Interviewer: The target is a bacterial TIGR03668 family PPOX class F420-dependent oxidoreductase: MNQIDSDIIRYISRKRIAHFATCDSNGIPTVIPICFVYHNGIVYSPIDKKPKKISPTKLKRVKNIMENPFVSLVIDEYNDNWNRLSYVIIQGSASLIDHGQEYESALGMLCEKYEQYSKMKLNDLGLPVIKIVSNKIITWGNFD

The starting minibinder is: MKETLEEIKEYIEIRILMILYRIAEKYKEKIGDNGSEDSRKKYRKFIRALIKIFNILKELIDEAVEKIKKNN

In silico complex, binder last:
Amino acid sequence: MNQIDSDIIRYISRKRIAHFATCDSNGIPTVIPICFVYHNGIVYSPIDKKPKKISPTKLKRVKNIMENPFVSLVIDEYNDNWNRLSYVIIQGSASLIDHGQEYESALGMLCEKYEQYSKMKLNDLGLPVIKIVSNKIITWGNFD
Amino acid sequence: MKETLEEIKEYIEIRILMILYRIAEKYKEKIGDNGSEDSRKKYRKFIRALIKIFNILKELIDEAVEKIKKNN
């Protein structure tokens, strides 16, 4: 597990949207926004029941991860004051979990970070969680 | 929370994919990931077969859902 700066960990943990890239076996990418938690070098993101406008990509993410586990995500901040621009890119390997202690813990962290997941009882839906083990983190900008 | 026909369809499809994913993971354990090109080729061929199975099942689900919509 790679060690990263505490400022970077705080940045990742406080951000609420990441843009998550997956590819199929032919190299065709899909990029979507996700909700997530970060814990000990691992990103967890649920397959959830969000508004239907993201529904067409739900199956594609799972199929892509099956075909190609290598993924990337970016967390960023835009500001018209460009001295405040920043991003963190996490490259890693994705898998799917749907039972066990790690799965239940991930659901708990997601429900803690996002009140809406608690309200929809995400932990009772029986839907998988995407697990992303971080292999490389690329940072740029000011994280204070 | 009340479920719609589309939500039920999506849930079923995701559950099928998760079953196929677990089968793929068991196969990967069995053939051993030693980094050889032969092992990786076998695994990718197996994944393609599982995805083909999923696509067939999804077509059947789509047809069933369309039938239900016509009857309502």
């Amino acid at each position: 597990m790679n060690q990263i700066d505490s400022d970077i960990i705080r940045y990742i943990s406080r951000k609420r949207i990441a843009h998550f890239a997956t590819c199929d076996s032919n190299g065709i990418p899909t990029v979507i926004p996700i909700c997530f938690v970060y814990h000990n070098g691992i990103v967890y993101s649920p397959i959830d029941k969000k508004p239907k406008k993201i529904s067409p990509t739900k199956l594609k993410r799972v199929k892509n991860i099956m075909e190609n586990p290598f993924v990337s995500l970016v967390i960023d901040e835009y500001n018209d004051n460009w001295n405040r621009l920043s991003y963190v890119i996490i490259q890693g390997s994705a898998s799917l979990i749907d039972h066990g202690q790690e799965y239940e813990s991930a659901l708990g962290m997601l429900c803690e970070k996002y009140e809406q997941y608690s309200k929809m009882k995400l932990n009772d839906l029986g839907l998988p969680v995407i697990k992303i083990v971080s292999n490389k983190i690329i940072t740029w900008g000011n994280f204070d | 929370m009340k479920e719609t026909l589309e939500e039920i369809k999506e849930y079923i499809e995701i559950r099928i994919l998760m079953i196929l994913y677990r089968i793929a993971e068991k196969y990967k354990e069995k053939i051993g990931d030693n980094g050889s090109e032969d092992s990786r080729k076998k695994y990718r061929k197996f994944i393609r077969a599982l995805i083909k199975i999923f696509n067939i099942l999804k077509e059947l689900i789509d047809e069933a859902v369309e039938k239900i919509k016509k009857n309502n």

Designer: All structures and changes in binding here are predicted, not measured.

Interviewer: If we give the binder tryptophan in place of Glu6, leucine in place of Glu10, methionine in place of Glu13 and asparagine in place of Ile51, should we expect improvement?

Designer: No, expect a steep decline. In the parent, Glu10 on helix 1 pairs with target Lys58, and Ile51 on helix 2 rests against target Lys63 and Met66. Losing that charge and nonpolar surface may hurt, but the variant cannot be placed reliably.

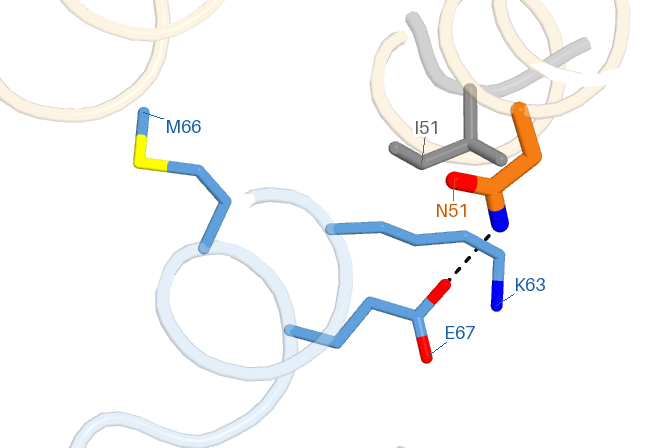
Asparagine in place of Ile51, with the old side chain gray, the new one orange, and target Lys63, Met66 and Glu67 blue. The close-ups each come from a single predicted structure, whose polar contacts are dashed; a bond that most other predictions lack is treated as absent in the text.

Interviewer: Will a variant with glutamine in place of Glu13, tyrosine in place of Leu50 and valine in place of Ile51 bind worse?

Designer: Yes, it is predicted to. Gln13 still meets target Leu59, and Tyr50 only grazes target Met66. The shorter Val51 trades target Lys63 and Met66 for Glu67, possibly giving up useful hydrophobic packing.

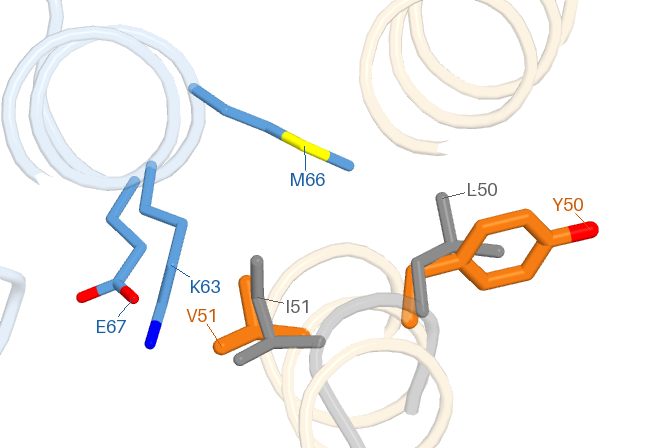
Valine in place of Ile51 and tyrosine in place of Leu50, with target Lys63, Met66 and Glu67.

Interviewer: True or false: serine in place of Met1, valine in place of Ile14, leucine in place of Arg15 and histidine in place of Arg22 weaken binding.

Designer: False; predicted binding is roughly equal, so the parent stays. Val14 retains target Lys58 and Pro128, and His22 replaces a salt bridge to target Asp98 with a hydrogen bond. Arg15's bond to the backbone of target Gly126 seems dispensable.

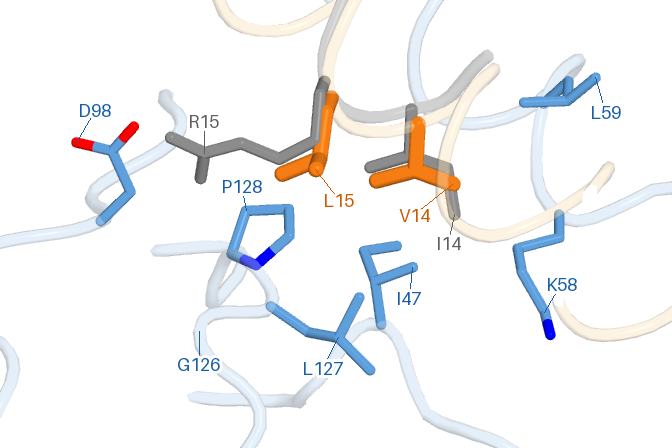
Valine in place of Ile14 and leucine in place of Arg15, with target Lys58, Gly126 and Pro128.

Interviewer: Should we expect a gain from phenylalanine in place of both Tyr11 and Arg22, glycine in place of Ile14 and leucine in place of Ile51?

Designer: No, expect a large loss. Glycine has no side chain to fill Ile14's space against target Lys58, Leu127 and Pro128. The binder shifts, and its salt bridges to target Lys58 and Asp98 disappear, although Leu51 stays packed.

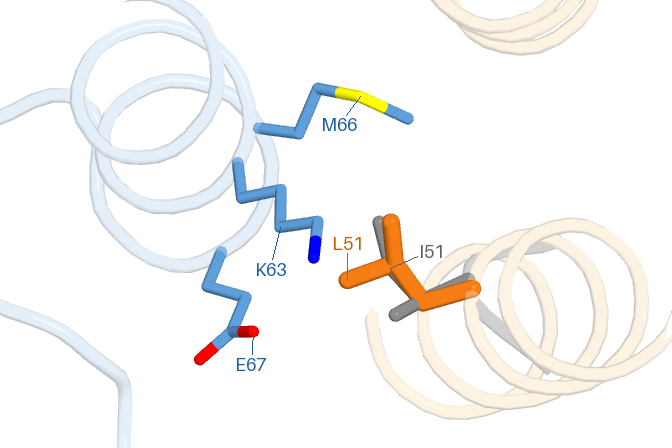
Leucine in place of Ile51, with target Lys63, Met66 and Glu67.

Interviewer: Is binding worse with aspartate in place of Glu6, phenylalanine in place of Glu10, glutamate in place of Tyr21 and threonine in place of Phe54?

Designer: Yes, far worse in the prediction, with no dependable placement. The parent's Tyr21 lies against target Met66 and Leu96, hydrogen bonding to the latter's backbone, while Phe54 covers target Leu59 and Lys63. Smaller polar residues probably replace those rings poorly.

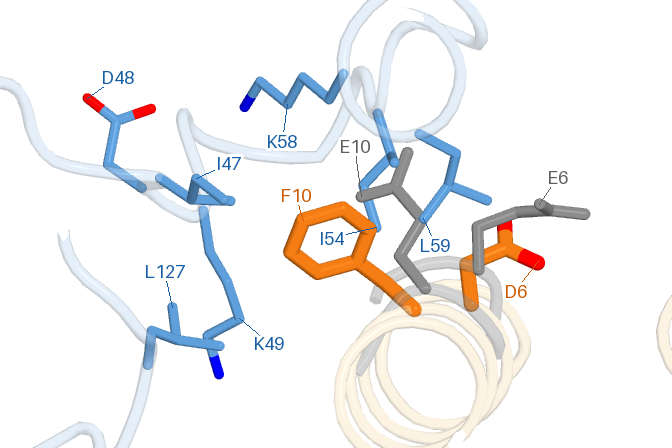
Phenylalanine in place of Glu10 and aspartate in place of Glu6, with target Lys49, Ile54 and Lys58.

Interviewer: True or false: arginine in place of Glu10, tyrosine in place of Leu17, phenylalanine in place of Leu20 and glutamine in place of Tyr21 loosen binding.

Designer: True, modelled binding is weaker. The binder moves: Arg10 bonds to the backbone of target Lys52 and Lys53 instead of pairing with Lys58, and Tyr17 leaves target Leu59 and Lys63 for neighbouring residues. The new contacts apparently fail to compensate.

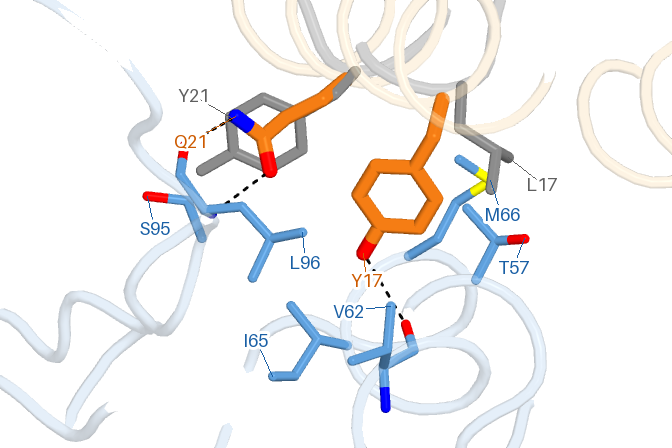
Tyrosine in place of Leu17 and glutamine in place of Tyr21, with the old binder overlaid on the new pose beside target Val62, Met66 and Leu96.

Interviewer: Should tryptophan in place of Met1, tyrosine in place of both Ile14 and Arg15, and isoleucine in place of Leu17 help?

Designer: No, expect a sharp decline. Ile17 keeps leucine's partners, but Tyr14 loses target Leu127 and Pro128, and Glu10's salt bridge breaks. The ring at 14 may be too bulky.

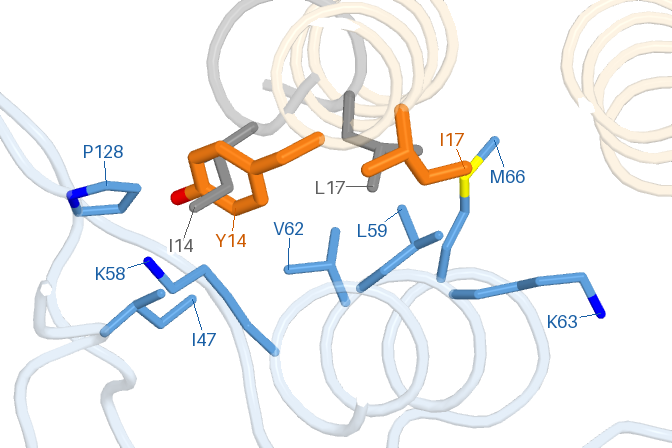
Tyrosine in place of Ile14 and isoleucine in place of Leu17, with target Ile47, Lys58 and Leu59.

Interviewer: Will aspartate in place of both Tyr11 and Asn55, valine in place of Ile47 and lysine in place of Glu59 make binding worse?

Designer: No, it is predicted to improve, and this variant becomes the parent. On helix 2, Asp55 turns a hydrogen bond with target Lys63 into a salt bridge, a plausible but unisolated cause. Val47 keeps target Met66 and Glu67, Asp11 only brushes the target, and Lys59 has no stable partner.

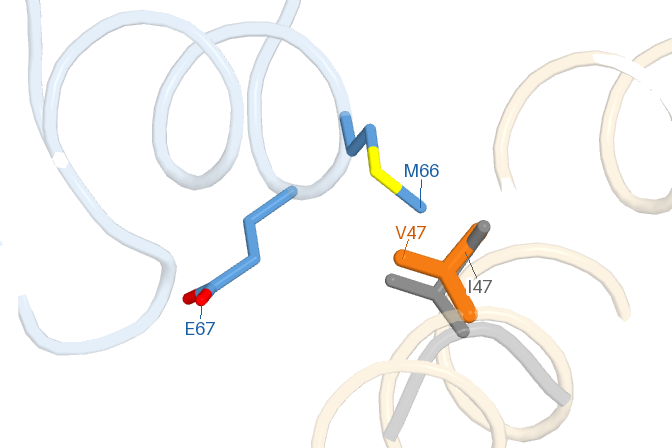
Valine in place of Ile47, with target Met66 and Glu67.

Interviewer: True or false: valine in place of Leu17, glycine in place of Met18, asparagine in place of Arg48 and arginine in place of Asp55 weaken this parent's binding.

Designer: True, predicted binding falls greatly, and the pose is uncertain. Leu17 ordinarily meets target Leu59, Val62 and Lys63, and Met18 meets target Leu96, Asp98 and Pro128. Trimming both probably hollows out the interface, while Arg55 could repel target Lys63.

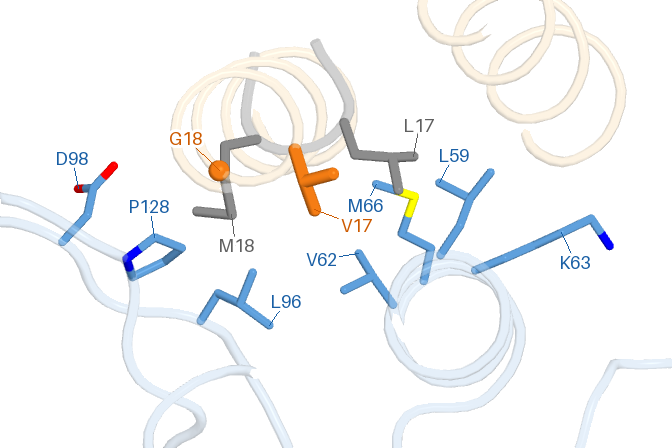
Valine in place of Leu17 and glycine in place of Met18, with target Leu59, Val62, Leu96 and Pro128.

Interviewer: Should we expect improvement from tryptophan in place of Asp11, leucine in place of Ile14, and histidine in place of both Arg22 and Val47?

Designer: No, expect a decline. Trp11 finds no lasting partner, Leu14 exchanges target Lys58 for Ile47, His22 only hydrogen bonds to target Asp98, and His47 loses target Glu67. These contacts single out no cause.

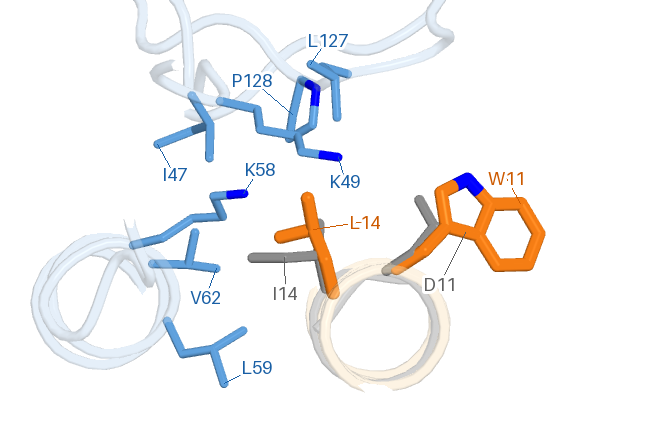
Leucine in place of Ile14 and tryptophan in place of Asp11, with target Ile47, Lys49, Leu59 and Pro128.

Interviewer: Is binding worse with tyrosine in place of Glu3, arginine in place of both Glu6 and Glu10, and glutamate in place of Asp11?

Designer: Yes, worse as computed. Early in helix 1, the salt bridges from Glu3 to target Lys49 and Glu10 to target Lys58 vanish. Arg10 brings positive charge near that same Lys58, suggesting repulsion.

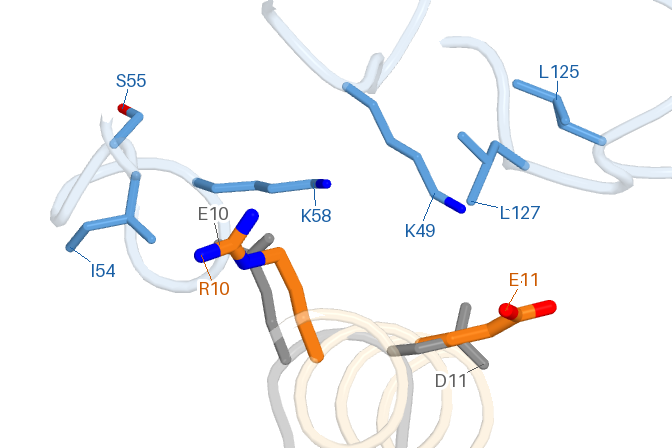
Arginine in place of Glu10 and glutamate in place of Asp11, with target Lys49, Ile54 and Lys58.

Interviewer: True or false: valine in place of Glu6, tyrosine in place of Met18, leucine in place of Tyr21 and glutamine in place of Asp55 reduce affinity.

Designer: True, expected affinity drops sharply, and no trustworthy pose emerges. Leucine cannot make Tyr21's hydrogen bond to target Leu96, glutamine lacks the charge to pair with target Lys63, and a rigid ring may fit poorly where flexible Met18 sits.

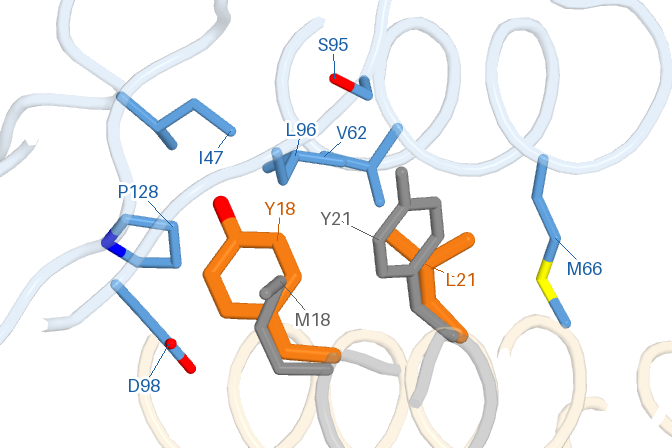
Tyrosine in place of Met18 and leucine in place of Tyr21, with target Met66, Leu96 and Asp98.

Interviewer: Should methionine in place of Glu3, aspartate in place of Glu6, alanine in place of Arg15 and glutamate in place of Asp55 help?

Designer: No, expect no meaningful change. Glu55 preserves the salt bridge to target Lys63, and Asp6 still touches target Ile54. Glu3's bridge to target Lys49 goes, so it appears nonessential.

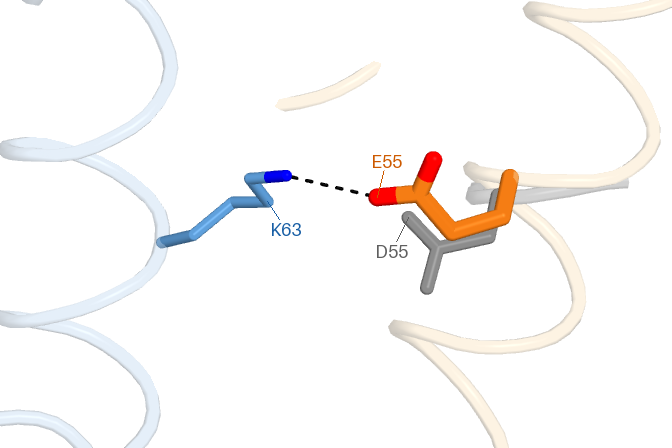
Glutamate in place of Asp55, with target Lys63.

Interviewer: Will leucine in place of Glu13, lysine in place of Glu63 and isoleucine in place of Ala64 make binding worse?

Designer: No, it is predicted to be about equal. Leu13 lies against target Leu59 as glutamate does, and the other substitutions make no steady contact. Binder Phe54 and Lys58 lose touch with target Leu59 without evident net cost.

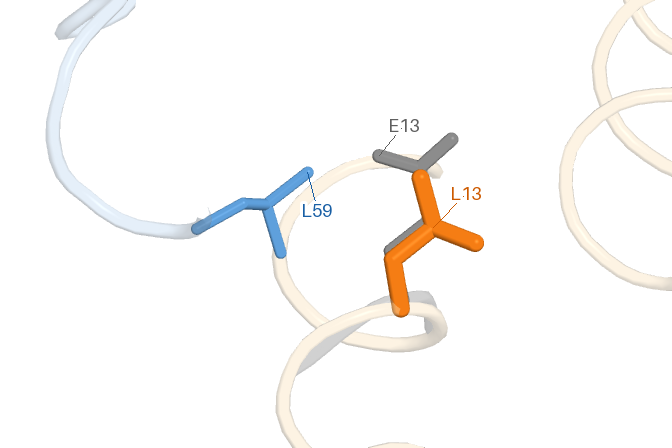
Leucine in place of Glu13, with target Leu59.

Interviewer: True or false: tryptophan in place of Glu3, aspartate in place of Glu13, isoleucine in place of Val47 and glutamine in place of binder Lys58 loosen binding.

Designer: True, modelled binding is weaker. Trp3 touches target Lys49 without a salt bridge, Ile47 loses target Met66, and Gln58 scarcely reaches target Leu59. Small losses may be adding up.

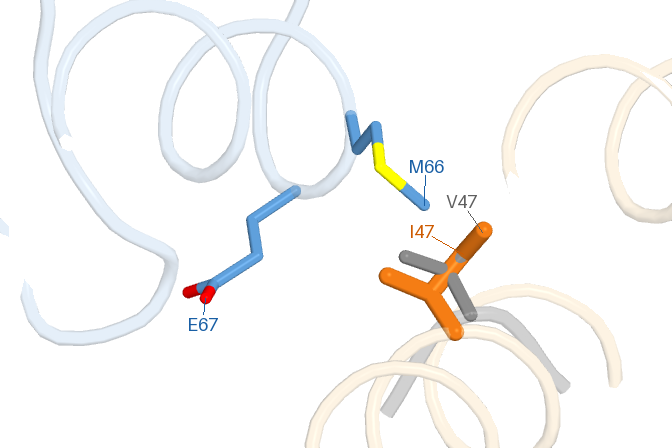
Isoleucine in place of Val47, with target Met66 and Glu67.

Interviewer: Should we expect a gain from tryptophan in place of Glu6 and tyrosine in place of both Ile14 and Asp55?

Designer: No, expect a large decline. Tyr14 additionally reaches target Ile47 and Val62, but Glu10 again loses target Lys58, consistent with crowding. Tyr55 rests on target Lys63 with no charge to pair.

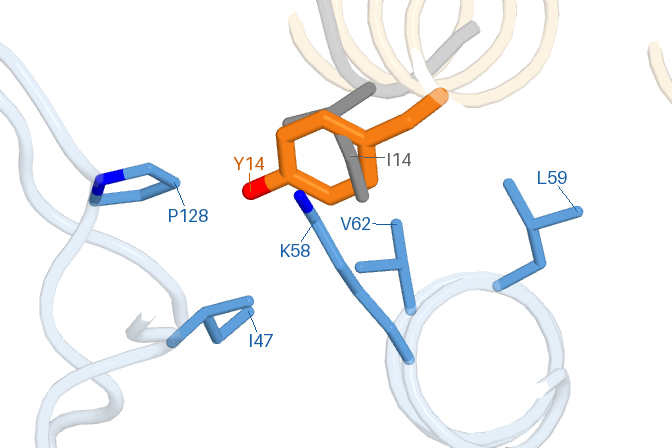
Tyrosine in place of Ile14, with target Ile47, Lys58, Leu59, Val62 and Pro128.

Interviewer: Is binding worse with tryptophan in place of Thr4, leucine in place of Ile14 and phenylalanine in place of Leu20?

Designer: No, it is predicted to be better, and all three substitutions are kept. Leu14 retains target Lys58, Leu59 and Pro128, Phe20 skims target Met66 as leucine does, and Trp4 has no stable partner. The contacts don't explain the gain.

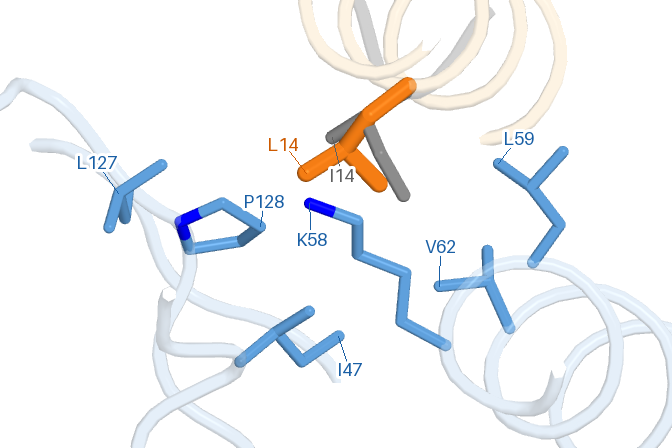
Leucine in place of Ile14, with target Lys58, Leu59 and Pro128.

Interviewer: Which design comes out best overall?

Designer: That last variant, which carries Trp4, Asp11, Leu14, Phe20, Val47, Asp55 and Lys59. It is predicted to bind better than the start, with a confidently modelled interface: MKEWLEEIKEDIELRILMIFYRIAEKYKEKIGDNGSEDSRKKYRKFVRALIKIFDILKKLIDEAVEKIKKNN

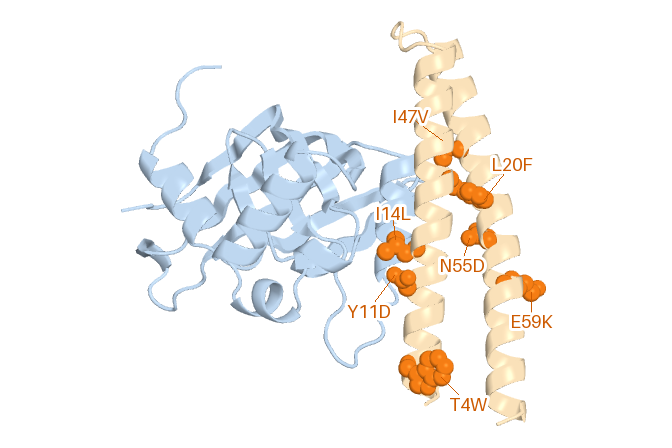
The final complex, with the target pale blue, the binder pale orange and side chains that differ from the start as orange spheres.

Interviewer: What does this target want from a binder?

Designer: The substitutions come in groups, so individual preferences are inferred. On helix 1, the predictions favor a moderately sized aliphatic residue at 14, plus Leu17, Met18 and Tyr21, covering target Leu59, Val62, Met66, Leu96 and Pro128. On helix 2, they favor nonpolar Val47, Ile51 and Phe54.

Around that core, they favor acids at 10 and 55, facing target Lys58 and Lys63. Asp11 pairs with target Lys49 in the final design, and a positive or hydrogen-bonding residue at 22 suits target Asp98. They disfavor glycine or tyrosine at 14, trimming the core side chains, and arginine facing the target's lysines.